# Case Study: A Nanobody against a DUF3850 Domain-Containing Protein from Lonsdalea

The target is the DUF3850 domain-containing protein from Lonsdalea, in the form of a sequence that may be only one domain of it.

Target sequence: MTVRIHQMKMSSACFNAVELGKQRAVPVDGELGCEVGDVLSLREWSIGSNFSGRECAAVITHILIVSDILPMSGNKIPDYWVMLSIRPLTKTQLVEYVLNGGGE

Starting nanobody sequence: QVQLVESGGGLVQPGGRLRLSCAASGFNFRLSDMQWYRQSPGTERELVAAILHGPFPADYGDSVKGRFTISRDNAKTTVYLEMNSLKPEDTATYYCSADQFDKEYWGRGTQVTVSS

Both the structures and the effects of mutations described here were computed, not measured at the bench, so whether any of these designs truly binds is unknown. Residues are numbered sequentially along each chain.

## 1. D99W

Entry note: the D99W variant of this nanobody was predicted to bind the target less tightly than the reference, which at this stage was the starting design. Asp99, in CDR3, had formed a salt bridge with target Lys9. Trp99 instead lay against Lys9 and target Phe51. Elsewhere, binder Gln35 gained a hydrogen bond to Lys9 and binder Asp102 a salt bridge with target Arg43, but binder Asp59 lost its hydrogen bond to the backbone of target Ile47. The likely reason for the decline is that an uncharged aromatic ring could not replace the charge pairing with Lys9. The reference was unchanged.

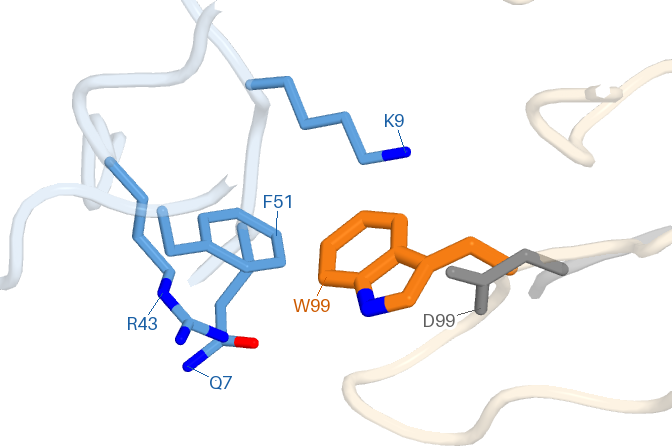
Close-up of D99W with target residues Gln7, Lys9, Arg43 and Phe51; the old side chain is gray, the new one orange and the target's residues blue. Only one of the repeated predictions is pictured each time, with dashes for its possible hydrogen bonds; the description keeps to bonds found in a majority of the models.

## 2. G54L

What was modeled in this case was G54L, and it appeared to enhance predicted binding to the target. Gly54, in CDR2, had made only slight contact with target Trp81. Leu54 reached target Met8 and Val28, two nonpolar strand residues. Nearby, binder Leu52 gained contact with target Trp45, while binder Phe56 shifted from Met8 to target Met10 and Cys14. A plausible reason is that leucine supplied a nonpolar side chain, which glycine lacks, to a nonpolar patch. The mutation was carried forward, and the starting design with G54L became the reference.

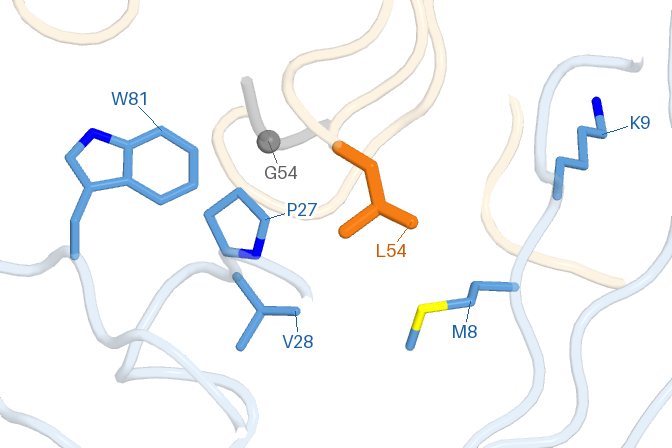
Close-up of G54L with target residues Met8, Lys9, Pro27, Val28 and Trp81.

## 3. A50F

The nanobody with A50F was a far weaker predicted hit than the reference. Ala50, in CDR2, had sat against target Trp45 and Ile47. Phe50 kept both neighbors and added target Ser46, yet binder residues Leu47 and Leu52 each lost contact with Trp45. The extra bulk of phenylalanine probably displaced these neighbors, so that one residue's added contact came at the expense of two others. The reference kept Ala50.

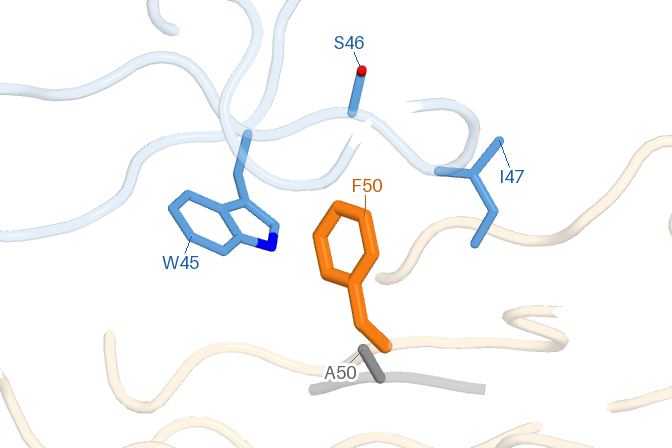
Close-up of A50F with target residues Trp45, Ser46 and Ile47.

## 4. R30H

Modeling suggested that, upon R30H, the nanobody lost affinity for the target. Arg30, in CDR1, had formed salt bridges with target Asp29 and Glu31 and had also lain against target Tyr80. His30 stayed close to both acidic residues and made a hydrogen bond to Glu31, but the salt bridges and the Tyr80 contact were gone. Histidine is largely uncharged at neutral pH, which may explain why it was a poor substitute beside two acids. Arg30 was retained.

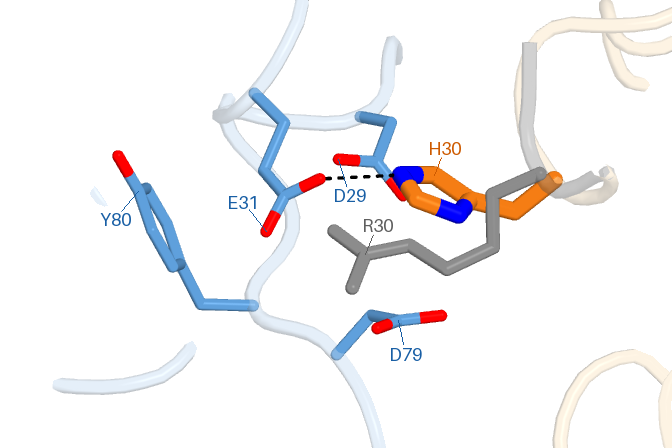
Close-up of R30H with target residues Asp29, Glu31, Asp79 and Tyr80.

## 5. L54E

For predicted binding to the target, L54E was severely harmful. This mutation revisited the CDR2 position where leucine had replaced glycine. Leu54 touched target Met8 and Val28; with Glu54, the model did not settle on a trustworthy placement, so no new contacts can be described. Glutamate's negative charge would be expected to sit poorly against those nonpolar side chains. The reference kept Leu54.

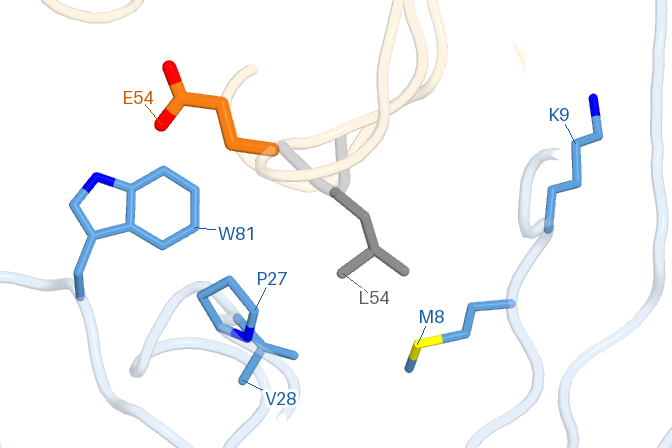
Close-up of L54E, with the variant laid onto the earlier design's pose, and target residues Met8, Lys9, Pro27, Val28 and Trp81.

## 6. A50Y

Entry note: the A50Y variant was predicted to bind the target far less tightly than the reference. Ala50 had its small side chain against target Trp45 and Ile47, and with Tyr50 the modeled complex could no longer be placed reliably. As with phenylalanine at this position, size is the probable obstacle: both replacements put a large ring where a single methyl group had been. Ala50 remained in the reference.

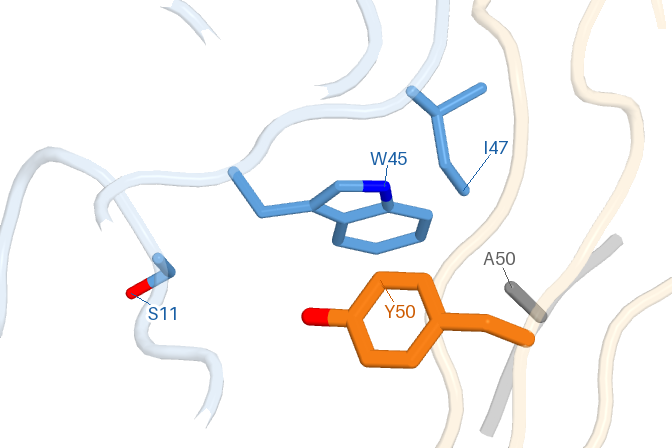
Close-up of A50Y with target residues Ser11, Trp45 and Ile47.

## 7. D33Q

What was modeled here was D33Q, and it appeared to impair predicted binding to the target severely. Asp33, in CDR1, had formed a salt bridge with target Lys9. Gln33 yielded no dependable pose, leaving its contacts unknown. Glutamine is polar but uncharged, so it could not have maintained that salt bridge, a likely contributor to the loss. It is also longer than aspartate, and this variant alone cannot separate the two effects. Asp33 was kept.

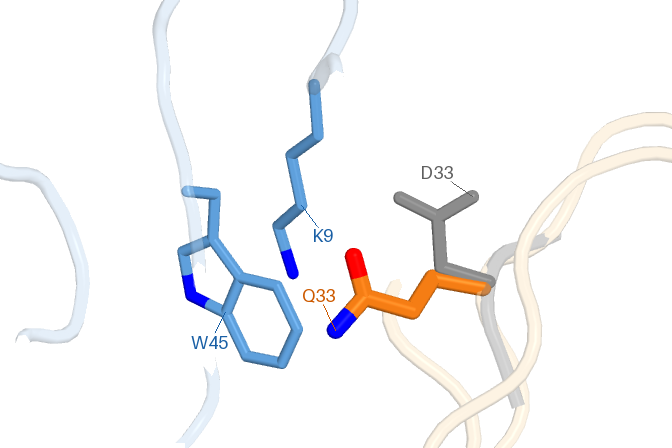
Close-up of D33Q, with the variant laid onto the earlier design's pose, and target residues Lys9 and Trp45.

## 8. L52W

The nanobody with L52W was a far weaker predicted hit than the reference. Leu52, in CDR2, had rested against target Lys9 and Trp45. No reliable arrangement emerged for Trp52, so its contacts could not be read. Tryptophan is also nonpolar but much larger, and the space beside Lys9 and Trp45 may not have accommodated it. The reference kept Leu52.

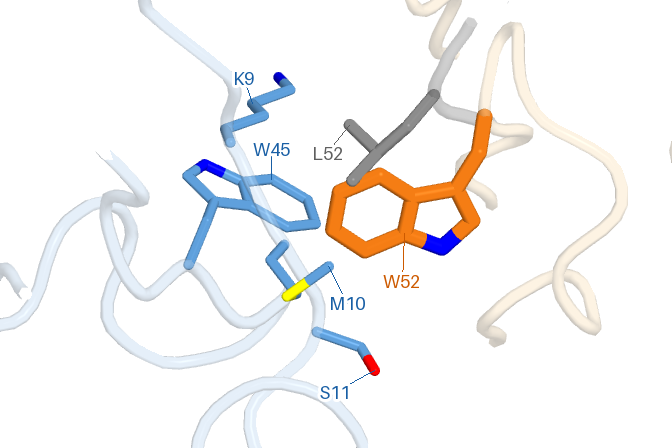
Close-up of L52W with target residues Lys9, Met10, Ser11 and Trp45.

## 9. D59N

Modeling suggested that, upon D59N, the nanobody lost a great deal of affinity for the target. Asp59, in CDR2, had used its side chain to hydrogen-bond to the backbone of target Ile47, and it also lay against that residue. With Asn59 the predicted pose was uncertain. Asparagine is nearly the same size as aspartate and can still form hydrogen bonds, so the known contacts do not explain such a large effect; the loss of negative charge is the obvious difference. Asp59 was kept.

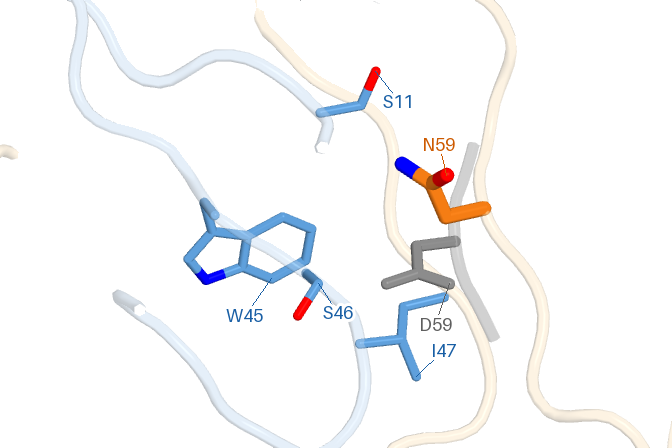
Close-up of D59N with target residues Ser11, Trp45, Ser46 and Ile47.

## 10. R30N

For predicted binding to the target, R30N was harmful. The mutation returned to the CDR1 arginine that bridged target Asp29 and Glu31 and touched Tyr80. Asn30 kept only marginal contact with the two acids and none with Tyr80. Asparagine is shorter than arginine and carries no charge, which probably accounts for the lost interactions. Arg30 stayed in the reference.

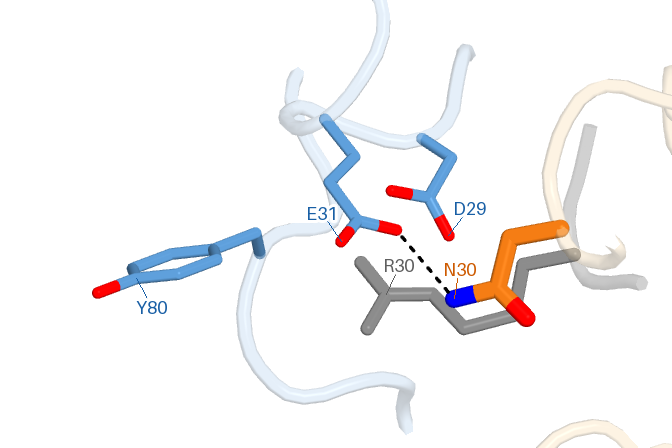
Close-up of R30N with target residues Asp29, Glu31 and Tyr80.

## 11. R30V

Entry note: the R30V variant was predicted to bind the target far less tightly than the reference. In place of the salt bridges from Arg30 to target Asp29 and Glu31, Val30 offered a small nonpolar side chain, and the model found no position it could support with confidence. Valine can neither pair with the acids' charges nor hydrogen-bond to them through its side chain, a likely reason for the large loss. The reference again kept Arg30.

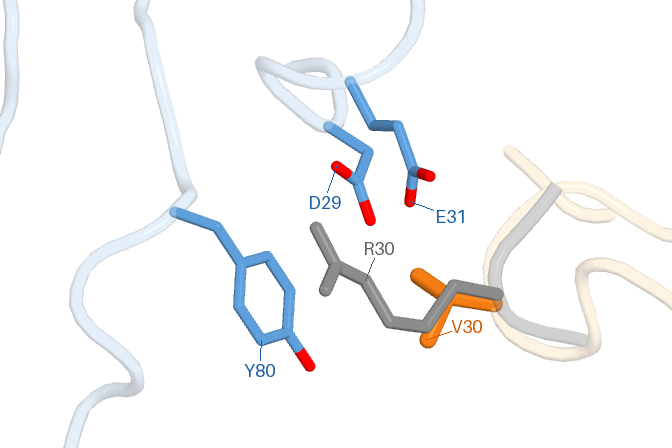
Close-up of R30V, with the variant laid onto the earlier design's pose, and target residues Asp29, Glu31 and Tyr80.

## 12. L31Y

What was modeled in this case was L31Y, and it appeared to impair predicted binding to the target. Leu31, in CDR1, had nestled against target Asp29, Glu31 and Leu32. Tyr31 kept only Leu32. Nearby, binder Asp33 gained packing against target Lys9, whereas binder Arg30 lost its contact with target Tyr80. Tyrosine's larger, rigid ring may have fitted this site less well than leucine. Leu31 was retained.

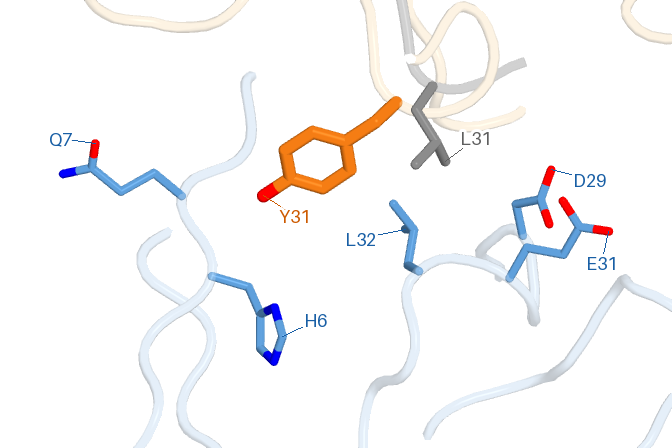
Close-up of L31Y with target residues His6, Gln7, Asp29, Glu31 and Leu32.

## 13. F56G

The nanobody with F56G was a stronger predicted hit than the reference. Phe56, in CDR2, had lain against target Met10 and Cys14, while Gly56 made only faint contact with Cys14. Its neighbors changed too: binder Leu54 gained Met10 but lost target Val28, and binder Pro57 gained target Ala13. Removing the bulky ring may have let these neighbors approach the target more closely. The mutation was carried forward, making the reference the starting design with G54L/F56G.

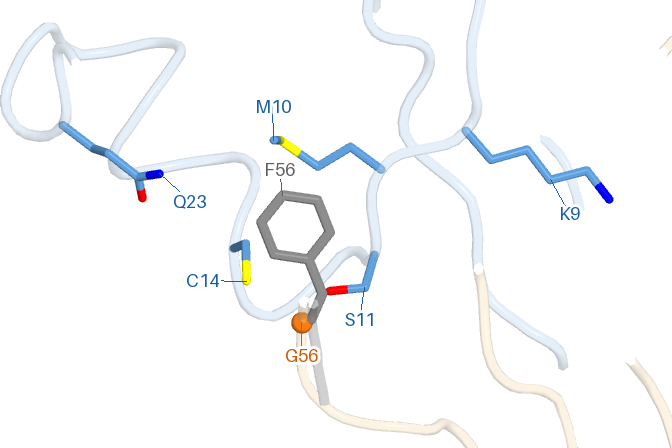
Close-up of F56G with target residues Lys9, Met10, Ser11, Cys14 and Gln23.

## 14. P57L

Modeling suggested that, upon P57L, the nanobody lost a great deal of affinity for the target. Pro57, in CDR2, had rested against target Ala13 and Cys14. Leu57 only grazed target Ser11 and Cys14, and binder residues Leu52 and Leu54 both lost contact with target Met10. Since leucine is nonpolar as well, hydrophobicity alone cannot explain the result; proline's rigidity may have helped to hold the loop in shape. Pro57 was kept.

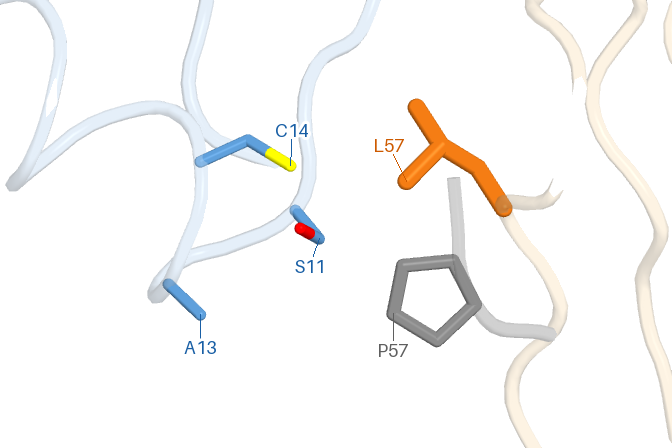
Close-up of P57L with target residues Ser11, Ala13 and Cys14.

## 15. D33E

For predicted binding to the target, D33E was severely harmful. Asp33 had its salt bridge with target Lys9, and Glu33 carried the same negative charge on a side chain one carbon longer. Even so, the model gave no trustworthy pose. The extra length is the likely difficulty, and it may also have contributed to the failure of the equally long glutamine. Asp33 remained in the reference.

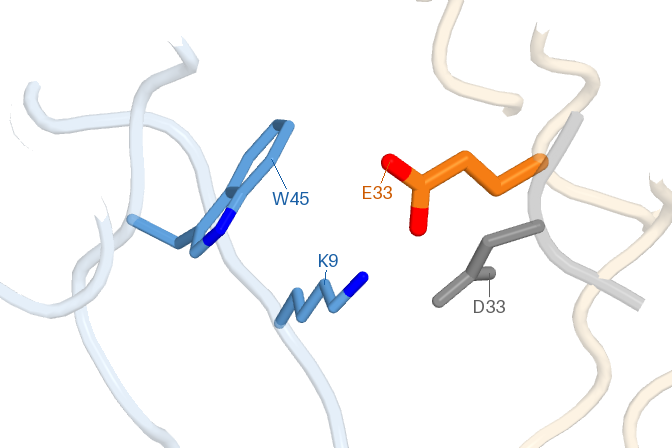
Close-up of D33E with target residues Lys9 and Trp45.

## 16. H53D

Entry note: the H53D variant was predicted to bind the target far less tightly than the reference. His53, in CDR2, had sat against target Met8. Asp53 made only weak contact with Met8 and target Pro27. A negatively charged side chain is probably a poor match for these two nonpolar residues. The reference kept His53.

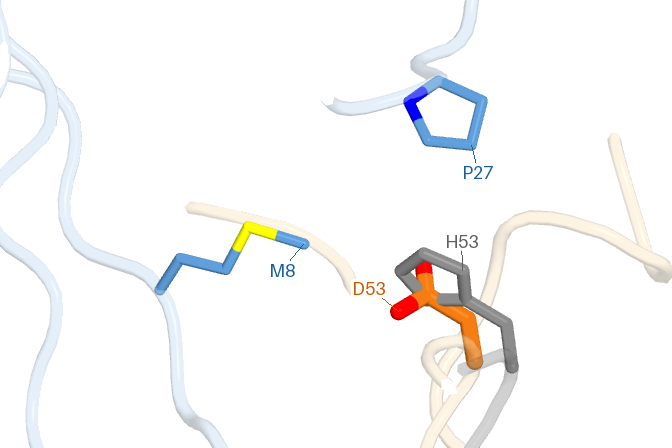
Close-up of H53D, with the old binder laid onto the new pose, and target residues Met8 and Pro27.

## 17. L31D

What was modeled here was L31D, and it appeared to impair predicted binding to the target. Leu31 had touched target Asp29, Glu31 and Leu32; Asp31 kept only Leu32. Elsewhere, binder Leu54 exchanged target Met8 for Val26, and binder Phe101 gained target Phe51. Placing a negative charge near two acidic target residues probably caused repulsion. Leu31 was kept.

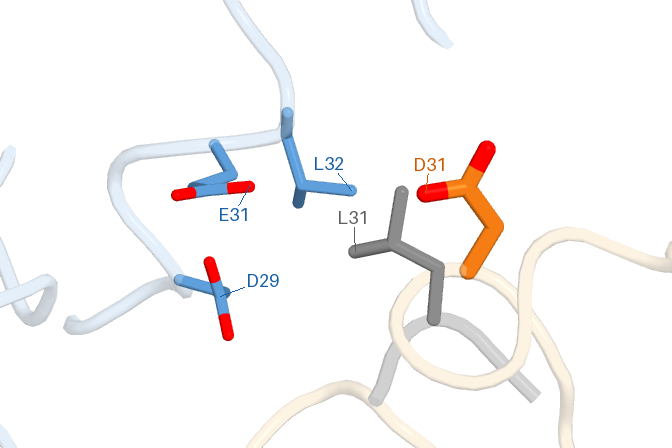
Close-up of L31D with target residues Asp29, Glu31 and Leu32.

## The Final Design

The best design overall was the starting nanobody with G54L/F56G, and its predicted binding was far stronger than that of the starting design.

Final nanobody sequence: QVQLVESGGGLVQPGGRLRLSCAASGFNFRLSDMQWYRQSPGTERELVAAILHLPGPADYGDSVKGRFTISRDNAKTTVYLEMNSLKPEDTATYYCSADQFDKEYWGRGTQVTVSS

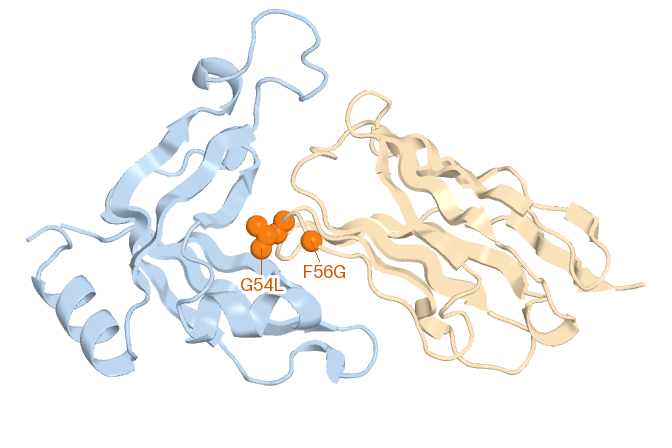
The whole final complex, with the target in pale blue, the nanobody in pale orange and the side chains that differ from the start shown as orange spheres.

## What This Target Wants from a Binder

The predictions favor a binder that matches two charged sites on the target and fits closely over the nonpolar surface between and around them.

At the acidic site, formed by target Asp29 and Glu31, position 30 favored arginine: histidine, asparagine and valine all fell short. Next to it, position 31 favored leucine over both tyrosine and aspartate, so a medium-sized nonpolar side chain seems the safest choice there.

At target Lys9, the predictions favored short acidic side chains. Position 33 needed aspartate specifically, since neither glutamate nor glutamine was tolerated. Aspartate was also preferred at position 99, though only tryptophan was tried against it.

Around target Trp45 and Ile47, small size and close fit mattered. Position 50 favored alanine over large aromatic rings, and position 52 favored leucine over tryptophan. Position 59 favored aspartate even over the very similar asparagine, for reasons the contacts leave open.

Over target Met8, Met10, Ala13 and Cys14, the CDR2 loop favored leucine at position 54, where glutamate failed, and histidine rather than aspartate at position 53. Glycine was preferred to phenylalanine at position 56, and proline to leucine at position 57, which suggests that loop shape matters as much as nonpolar character.

The predictions therefore advise against acidic side chains near the nonpolar patch or the target's own acids, against bulky rings at positions 50 and 52, and against lengthening the aspartate at position 33. Binder residues Leu47 and Pro55 also touch the target in the final model, but they were never varied, so their importance remains untested.